# Substitutions in a minibinder for allophanate hydrolase subunit 1

The target is allophanate hydrolase subunit 1 from Mycobacterium, possibly just one domain of it.

Target sequence: MSVVSDLIVADTVFDYGDEALLWQFDSSAEVLAATAALRQAALPGVLDIVPAARTVLVKLDGHRYQGVTRHRLRRLQINPRAIETARPTAVSTW

Starting minibinder: MEDDLEFLEEMKKKAPPELSKAISEFVSAARAVLEKDDDDDDDDDEAKKEQAYNMLRQIKYLLEAAKNGKNEKAAIIELSDNAYYLRRLL

Folding the sequences together gives this model.
């Protein structure tokens, strides 16, 4: 019974300006999995989800969404299967 | 796209020295990936270009929001991480 030992736990959600959040991960595979989870969650007030090397930028429809979305990201469960399927076919040169 | 790269070049001219250097390094890496020839390369080239496009879009947002000065350091870090990542794709 390993309830919590999962998993991707992205504790580092930063405010970026007044209308965005920057969500930091350790790898690009985690970024891709987080992006998929965010798109599936369809959170209110999220205008854009932009992955990069180790972060995901979450653009918001106004400052009023910043706190609630930060809270929602910290609770968002990222599917470990999405990480496995996000692996490139080629080697991890990346 | 080329418009996004030109936006970054203009922001570079206005940026403080450390940010300007980070922009320059990222733009150089992004151009290398986006302008890479499709000759004998594997099927990953479109995925690599898509990553570079996403990074360009993210950086544009980051720089637009950095006007209040509070996020300049975060923008520098992201530019550097993304440039490093793109260089490893080459």
């Amino acid at each position: 019974m390993s309830v919590v030992s999962d998993l991707i736990v992205a504790d580092t959600v930063f405010d970026y300006g007044d209308e965005a959040l920057l969500w930091q991960f350790d790898s690009s595979a985690e970024v891709l999995a987080a992006t998929a989870a965010l798109r599936q969650a369809a959170l209110p007030g999220v205008l854009d989800i932009v992955p990069a090397a180790r972060t995901v930028l979450v653009k918001l429809d106004g400052h009023r969404y910043q706190g609630v979305t930060r809270h929602r990201l910290r609770r968002l469960q990222i599917n470990p299967r999405a990480i496995e399927t996000a692996r490139p076919t080629a080697v991890s040169t990346w | 796209m080329e418009d996004d790269l030109e936006f970054l070049e203009e922001m570079k001219k206005k940026a403080p020295p450390e940010l300007s250097k980070a922009i320059s390094e990222f733009v150089s890496a992004a151009r290398a990936v986006l302008e890479k020839d499709d000759d004998d390369d594997d099927d990953d080239d479109e995925a690599k270009k898509e990553q570079a496009y996403n990074m360009l879009r993210q950086i544009k947002y980051l720089l637009e929001a950095a006007k209040n000065g509070k996020n300049e350091k975060a923008a520098i870090i992201e530019l550097s991480d993304n440039a490093y990542y793109l260089r490893r794709l080459l």

Nothing here was tested at the bench, so every structure and every effect on binding is a model's prediction.

## Trial 1: Leu62Met, Lys70Arg

Methionine in place of the binder's Leu62, with arginine in place of Lys70, gives a predicted gain. Met62, in helix 3, keeps leucine's packing and backbone hydrogen bond with target Tyr16, and its longer, flexible chain also reaches Leu22. In helix 4, Arg70 forms a salt bridge with target Asp18, where lysine had no steady partner. Either could be responsible, and both are carried forward.

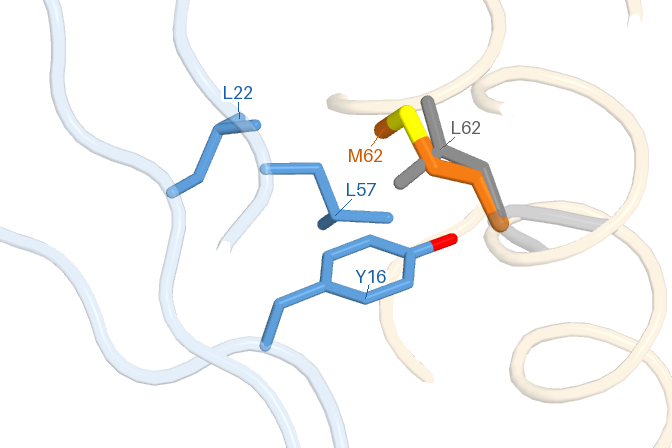
Methionine (orange) in place of Leu62 (gray), with target Tyr16, Leu22 and Leu57 (blue). In every panel, a dashed line is a polar contact in that particular model; only those that persist from model to model count as bonds in the text.

## Trial 2: Glu78Ala, Asn82Val

With alanine in place of Glu78 and valine in place of Asn82, predicted affinity decreases sharply. These helix 4 residues had hydrogen-bonded to target Thr55 and the Ala53 backbone, respectively, which nonpolar side chains cannot do. The binder shifts, and Ala78's packing against target Tyr16 and Leu22 apparently fails to compensate.

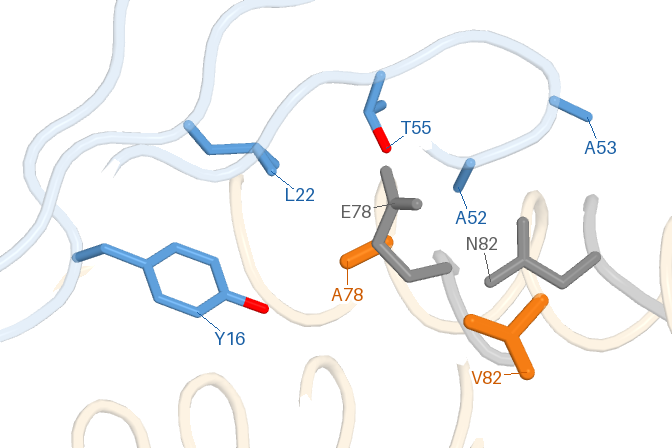
Alanine at 78 and valine at 82, with target Tyr16, Leu22, Ala53 and Thr55.

## Trial 3: Met55Leu, Leu63Ala

Leucine in place of Met55 and alanine in place of Leu63 make the design far less likely to bind, by the model. In helix 3, Met55 covered target Ala52 and Ala53, whereas the shorter leucine reaches only Ala52. Leu63 merely grazed target Tyr16, but shrinking it might also weaken the binder's own packing.

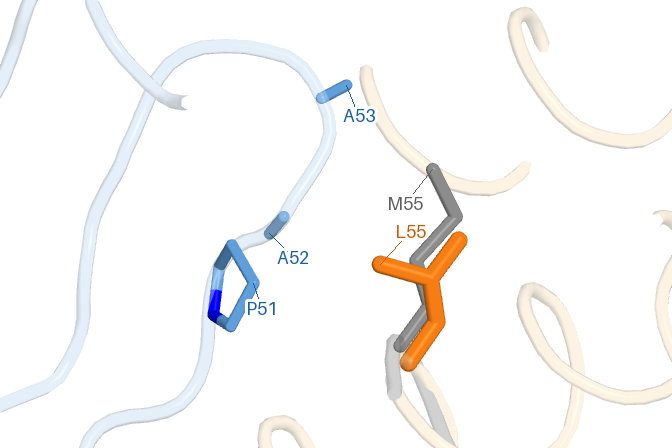
Leucine in place of Met55, with target Pro51, Ala52 and Ala53.

## Trial 4: Tyr85Trp

Tryptophan in place of Tyr85 leaves predicted affinity about the same. Both rings, late in helix 4, rest on target Ser28 and Ala53. The larger one also reaches Val91, to no clear benefit, and tyrosine stays.

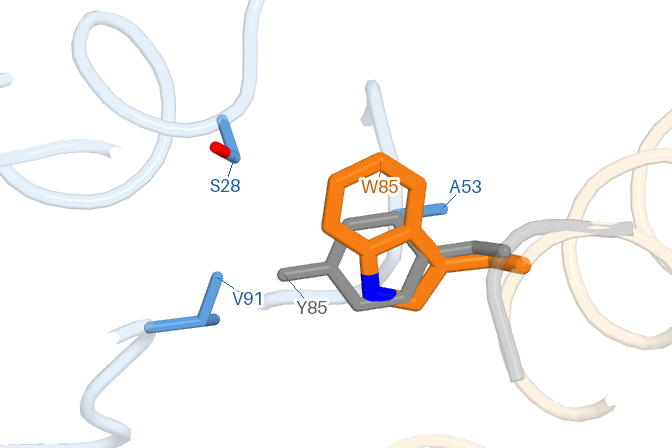
Tryptophan in place of Tyr85, with target Ser28, Ala53 and Val91.

## Trial 5: Met62Trp

Tryptophan in place of Met62 causes a large predicted loss. The model can no longer place the binder with confidence. Methionine fitted against target Tyr16 and Leu22, where a rigid double ring is probably too bulky.

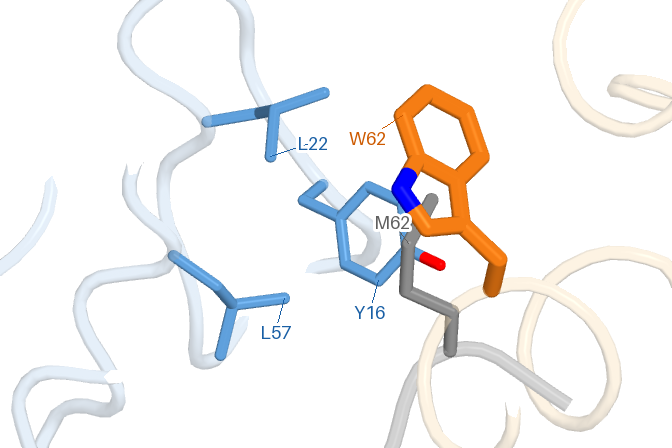
Tryptophan in place of Met62, with target Tyr16, Leu22 and Leu57.

## Trial 6: Tyr61Asp, Met62Leu, Leu63Trp, Asn71Met

This variant has aspartate in place of Tyr61, leucine in place of Met62, tryptophan in place of Leu63 and methionine in place of Asn71. It is predicted to bind much worse. Tyr61 hydrogen-bonded to target Asp48 and lay across Val50, Leu57 and Lys59; aspartate gives up most of this for a salt bridge with Lys59. The backbone bond from position 62 to target Tyr16 also goes. Losing the ring is a likely cause, though it is not isolated.

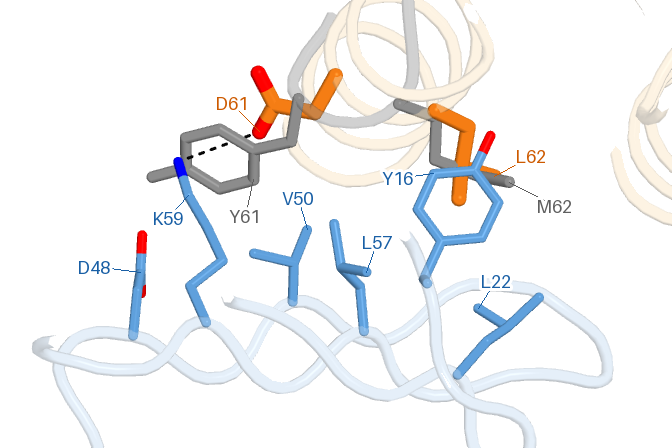
Aspartate at 61 and leucine at 62, with target Tyr16, Asp48, Val50, Leu57 and Lys59.

## Trial 7: Asn71Glu

Glutamate in place of Asn71 comes out ahead in the prediction. Early in helix 4, asparagine only packed against target Tyr16 in the best design so far. Glutamate adds a backbone hydrogen bond with Tyr16 and a bond to the Gly17 backbone. These seem to outweigh the loss of binder Arg70's salt bridge, and Glu71 is kept.

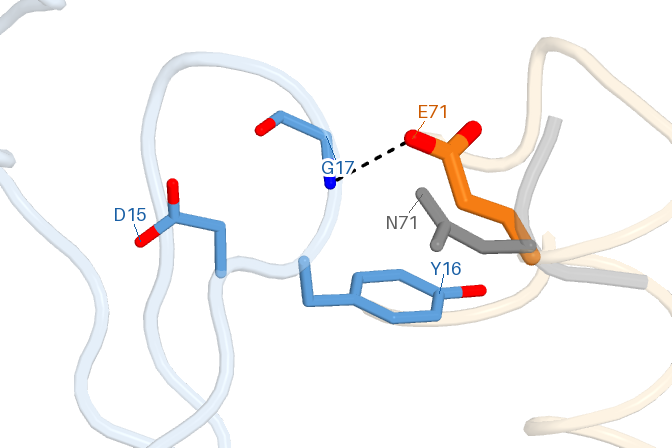
Glutamate in place of Asn71, with target Asp15, Tyr16 and Gly17.

## Trial 8: Gln58Asn, Tyr61Trp, Ala65Gln, Glu78Asp

Asparagine in place of Gln58, tryptophan in place of Tyr61, glutamine in place of Ala65 and aspartate in place of Glu78 bring a large predicted loss. Asn58 bonds to the target's Val50 backbone instead of Thr55. Trp61, lacking a hydroxyl, loses target Asp48 and Val50, while Asp78 keeps its bond to Thr55 but loses its packing. Even chemically similar replacements may miss partners when their length or shape differs.

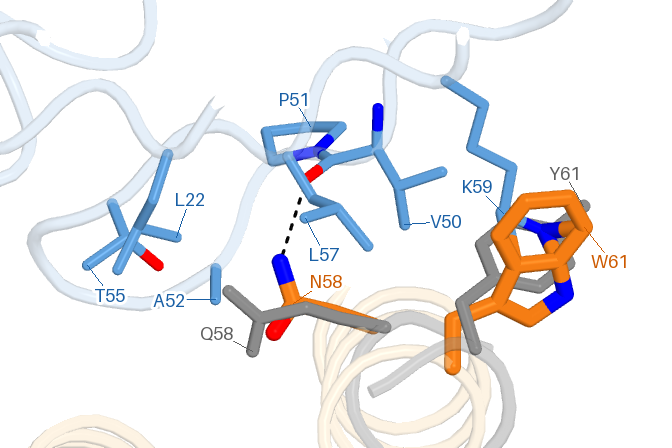
Asparagine at 58 and tryptophan at 61, with target Val50, Thr55, Leu57 and Lys59.

## Trial 9: Gln51Ile

Isoleucine in place of Gln51 makes no real difference to predicted binding. It gives helix 3 a hydrophobic contact with target Trp94 that glutamine lacked, while binder Met62 slips off target Leu57. The substitution is not adopted here.

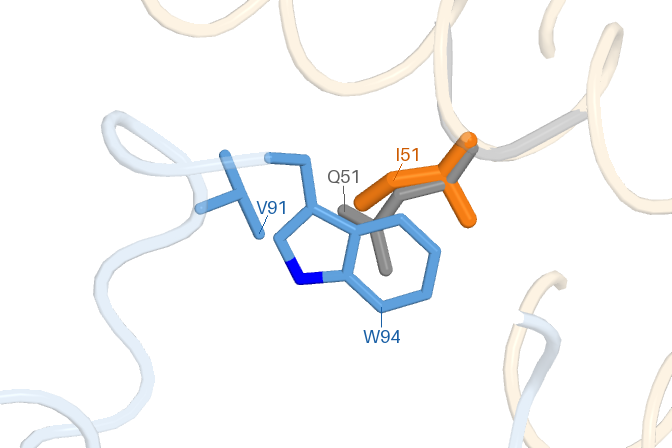
Isoleucine in place of Gln51, with target Val91 and Trp94.

## Trial 10: Asp3Glu, Asp38Glu, Gln58His, Glu71Leu

With glutamate in place of both Asp3 and Asp38, histidine in place of Gln58 and leucine in place of Glu71, the design falls far behind in the prediction. Positions 3 and 38 make no steady target contact. His58 loses the hydrogen bond to target Thr55, Leu71 loses those to Tyr16 and Gly17, and the binder shifts. These polar losses are the likelier explanation.

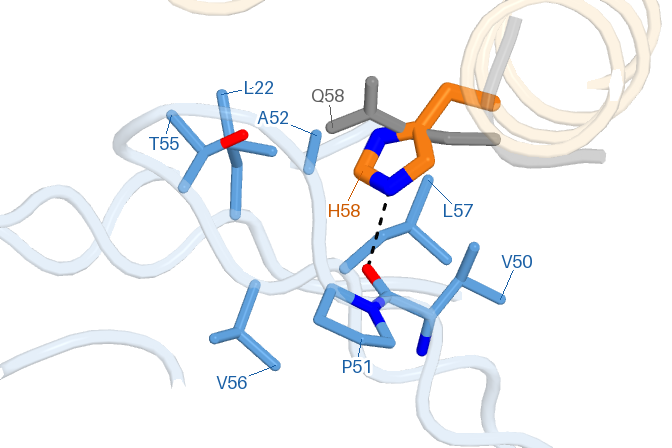
Histidine in place of Gln58, with target Val50, Ala52, Thr55 and Leu57.

## Trial 11: Met1Ser, Gln51Ile, Ala66Met, Asp81Glu

Predicted affinity increases with serine in place of Met1, isoleucine in place of Gln51, methionine in place of Ala66 and glutamate in place of Asp81. Ile51 packs against target Val91 and Trp94, and binder Ala47 now meets Val91. Ser1 stays off the interface, Met66 only brushes target Tyr16, and Glu81 gives up a salt bridge with target Arg54. The added hydrophobic contact may help, but Ile51 alone was neutral, so the gain belongs to the combination. All four are carried forward.

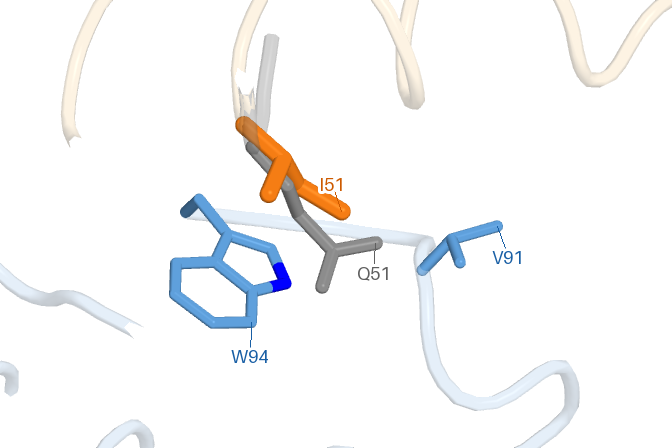
Isoleucine in place of Gln51, with target Val91 and Trp94.

## Trial 12: Arg57Lys

Lysine in place of Arg57 is predicted to bind about equally well. From helix 3, either forms a salt bridge with target Asp48 and leans on Val50, suggesting that a long, positive side chain is enough. Arginine stays.

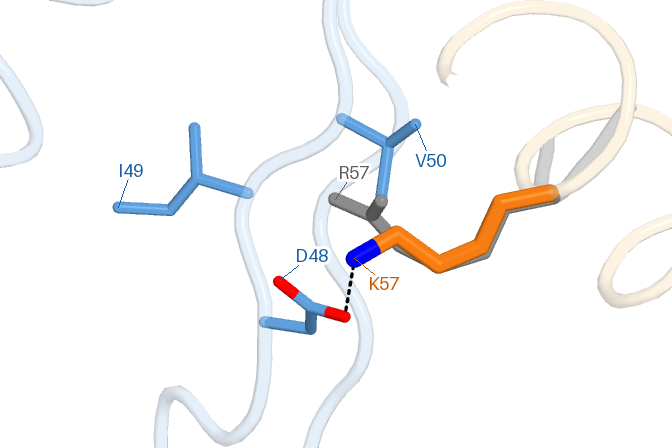
Lysine in place of Arg57, with target Asp48, Ile49 and Val50.

## Trial 13: Lys67Glu, Glu71Asn, Ala74Ile, Ala75Val

Glutamate in place of Lys67, asparagine in place of Glu71, isoleucine in place of Ala74 and valine in place of Ala75 come out level in the prediction. Loop residue 67 turns from attracting target Asp18 to repelling it, and position 71 loses its hydrogen bonds. New packing, of Ile74 on target Leu22 and Val75 on Tyr16, may offset these costs. None is kept.

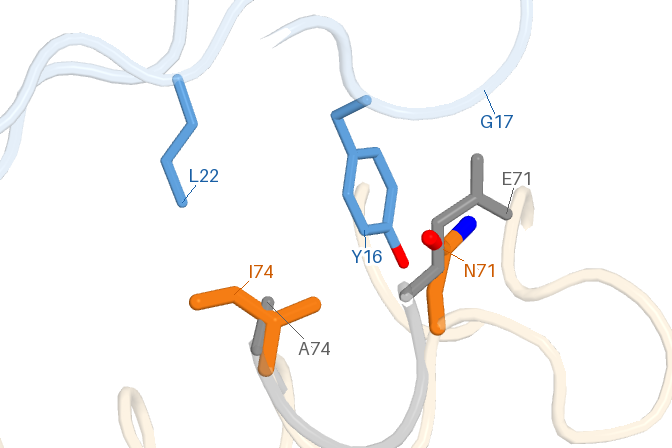
Asparagine at 71 and isoleucine at 74, with target Tyr16, Gly17 and Leu22.

## Trial 14: Met62Trp, Asn82Tyr

Tryptophan in place of Met62, with tyrosine in place of Asn82, is predicted to bind far worse. Trp62 touches target Tyr16 but loses the backbone bond and Leu22. Tyr82 bonds to target Thr55 instead of Ala53, and binder Met55 leaves Ala52 and Ala53. Given trial 5, tryptophan alone could account for this.

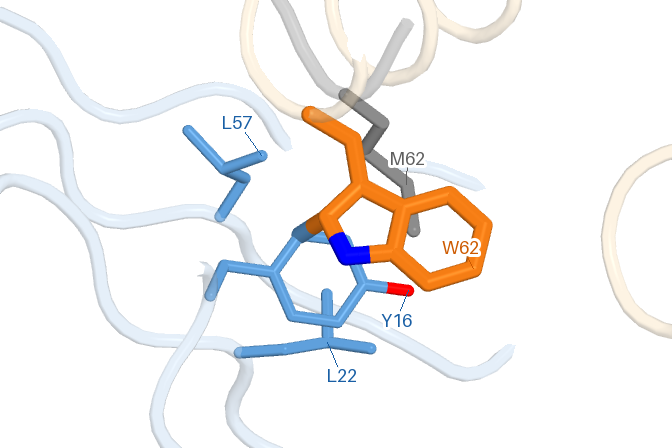
Tryptophan in place of Met62, with target Tyr16, Leu22 and Leu57.

## Trial 15: Ala47Phe, Met62Ile, Ala74Ile, Asn82Phe

Phenylalanine in place of both Ala47 and Asn82, with isoleucine in place of both Met62 and Ala74, gives a predicted loss. Phe47 reaches target Trp94, and Ile62 trades Leu22 for Leu57. Phe82 packs against target Ala52 and Ala53 but cannot make asparagine's hydrogen bond, and binder Met55 loses Ala52. Extra hydrophobic bulk seems a poor exchange for those contacts.

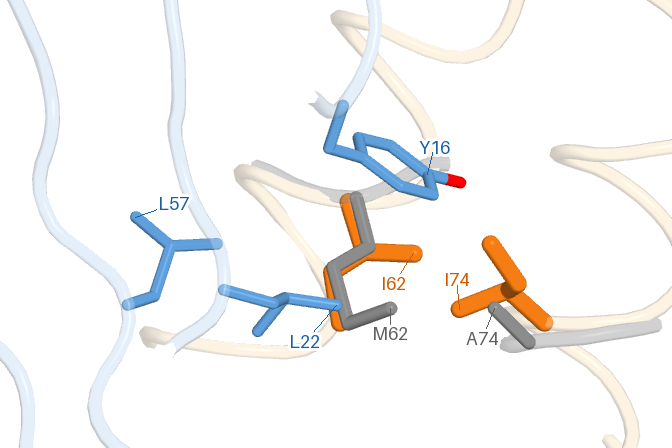
Isoleucine at 62 and 74, with target Tyr16, Leu22 and Leu57.

## Trial 16: Tyr61Phe, Met62Leu, Glu71Asn, Asn82Leu

Phenylalanine in place of Tyr61, leucine in place of Met62, asparagine in place of Glu71 and leucine in place of Asn82 sharply decrease predicted affinity. No reliable binding arrangement emerges. Leu62 and Asn71 were tolerated in the starting design, so suspicion falls on the lost groups that bonded to target Asp48 and Ala53: Tyr61's hydroxyl and Asn82's amide.

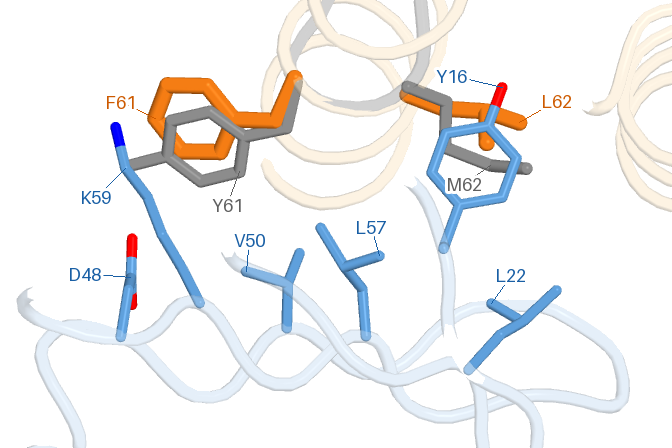
Phenylalanine at 61 and leucine at 62, laid onto the earlier pose, with target Tyr16, Asp48, Val50 and Leu57.

## Trial 17: Ala75Trp, Asn82Phe

With tryptophan in place of Ala75 and phenylalanine in place of Asn82, the design is much less likely to bind, by the model. Trp75 finds no steady partner, and Phe82 swaps the bond to target Ala53 for packing against Ala52. The binder shifts, perhaps through crowding, and helix 3 loses contacts with target Ala52, Val91 and Trp94.

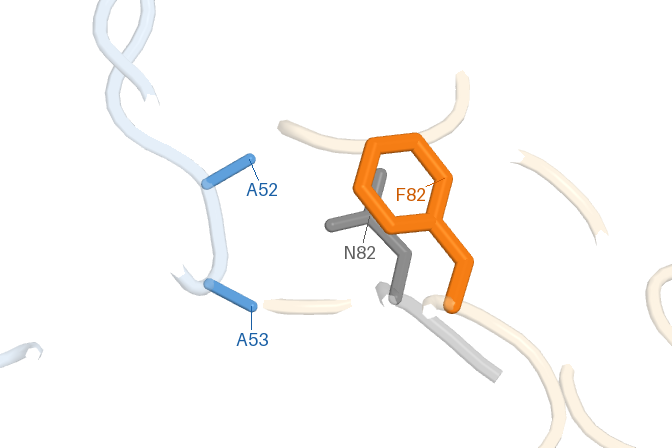
Phenylalanine in place of Asn82, with target Ala52 and Ala53.

## Trial 18: Arg57Met, Tyr61Ser, Met62Glu, Glu71Arg

Methionine in place of Arg57, serine in place of Tyr61, glutamate in place of Met62 and arginine in place of Glu71 produce a large predicted loss. The model finds no convincing placement. Plausible causes include removing both partners of target Asp48 and putting a charge against the hydrophobic Leu22.

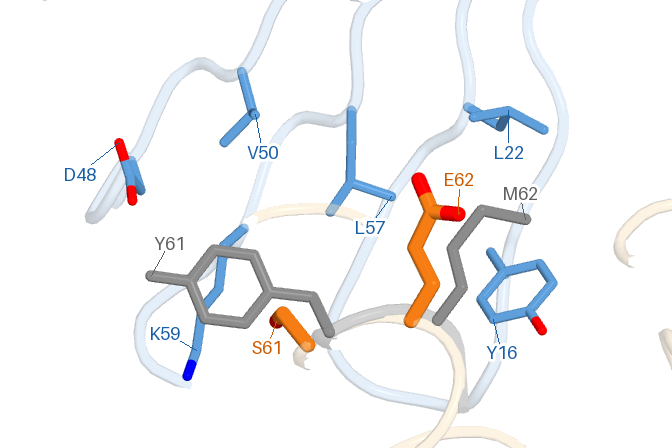
Serine at 61 and glutamate at 62, laid onto the earlier pose, with target Tyr16, Leu22, Asp48 and Val50.

## Trial 19: Asn54Val

Valine in place of Asn54 leaves predicted affinity essentially unchanged. This helix 3 position now packs against target Pro51 and Trp94, which asparagine only skimmed, while binder Ala47 loses target Val91. Asparagine stays.

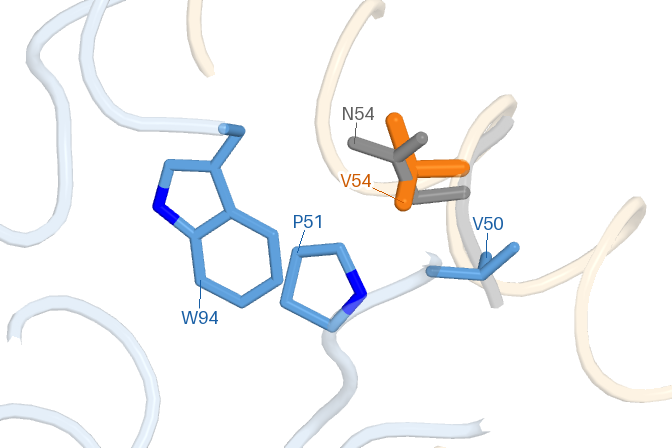
Valine in place of Asn54, with target Val50, Pro51 and Trp94.

## The final design

The best design overall comes from trial 11 and carries Ser1, Ile51, Met62, Met66, Arg70, Glu71 and Glu81. It is predicted to bind far better than the starting design, with a confidently modelled interface.

Final sequence: SEDDLEFLEEMKKKAPPELSKAISEFVSAARAVLEKDDDDDDDDDEAKKEIAYNMLRQIKYMLEAMKNGREEKAAIIELSENAYYLRRLL

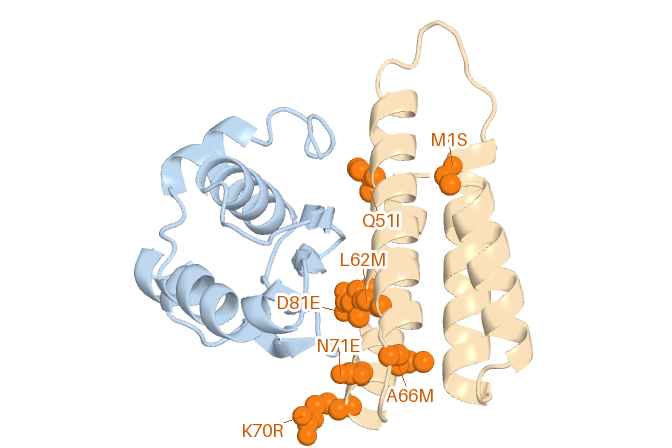
The final complex, with the target pale blue, the binder pale orange and substituted side chains as orange spheres.

## What this target wants from a binder

The predictions favor an interface built on helices 3 and 4. Around target Tyr16, they favor flexible methionine at binder position 62, which also reaches Leu22, and glutamate at 71 for hydrogen bonds to the Tyr16 and Gly17 stretch. Across target Asp48, Val50 and Leu57, they favor tyrosine at 61, offering both ring and hydroxyl, beside arginine or lysine at 57.

Near target Ala52, Ala53 and Thr55, the favored set is methionine at 55 for packing, with glutamine at 58, glutamate at 78 and asparagine at 82 for hydrogen bonds. Every variant replacing these or Tyr61 fell behind in the prediction, though always with other substitutions present. At the edge, tyrosine or tryptophan suits position 85, and isoleucine at 51 covers target Val91 and Trp94, although added packing there brought no predicted gain alone.

The predictions argue against tryptophan at 62, against shrinking Tyr61, and against trading the hydrogen bond at 82 for hydrophobic bulk.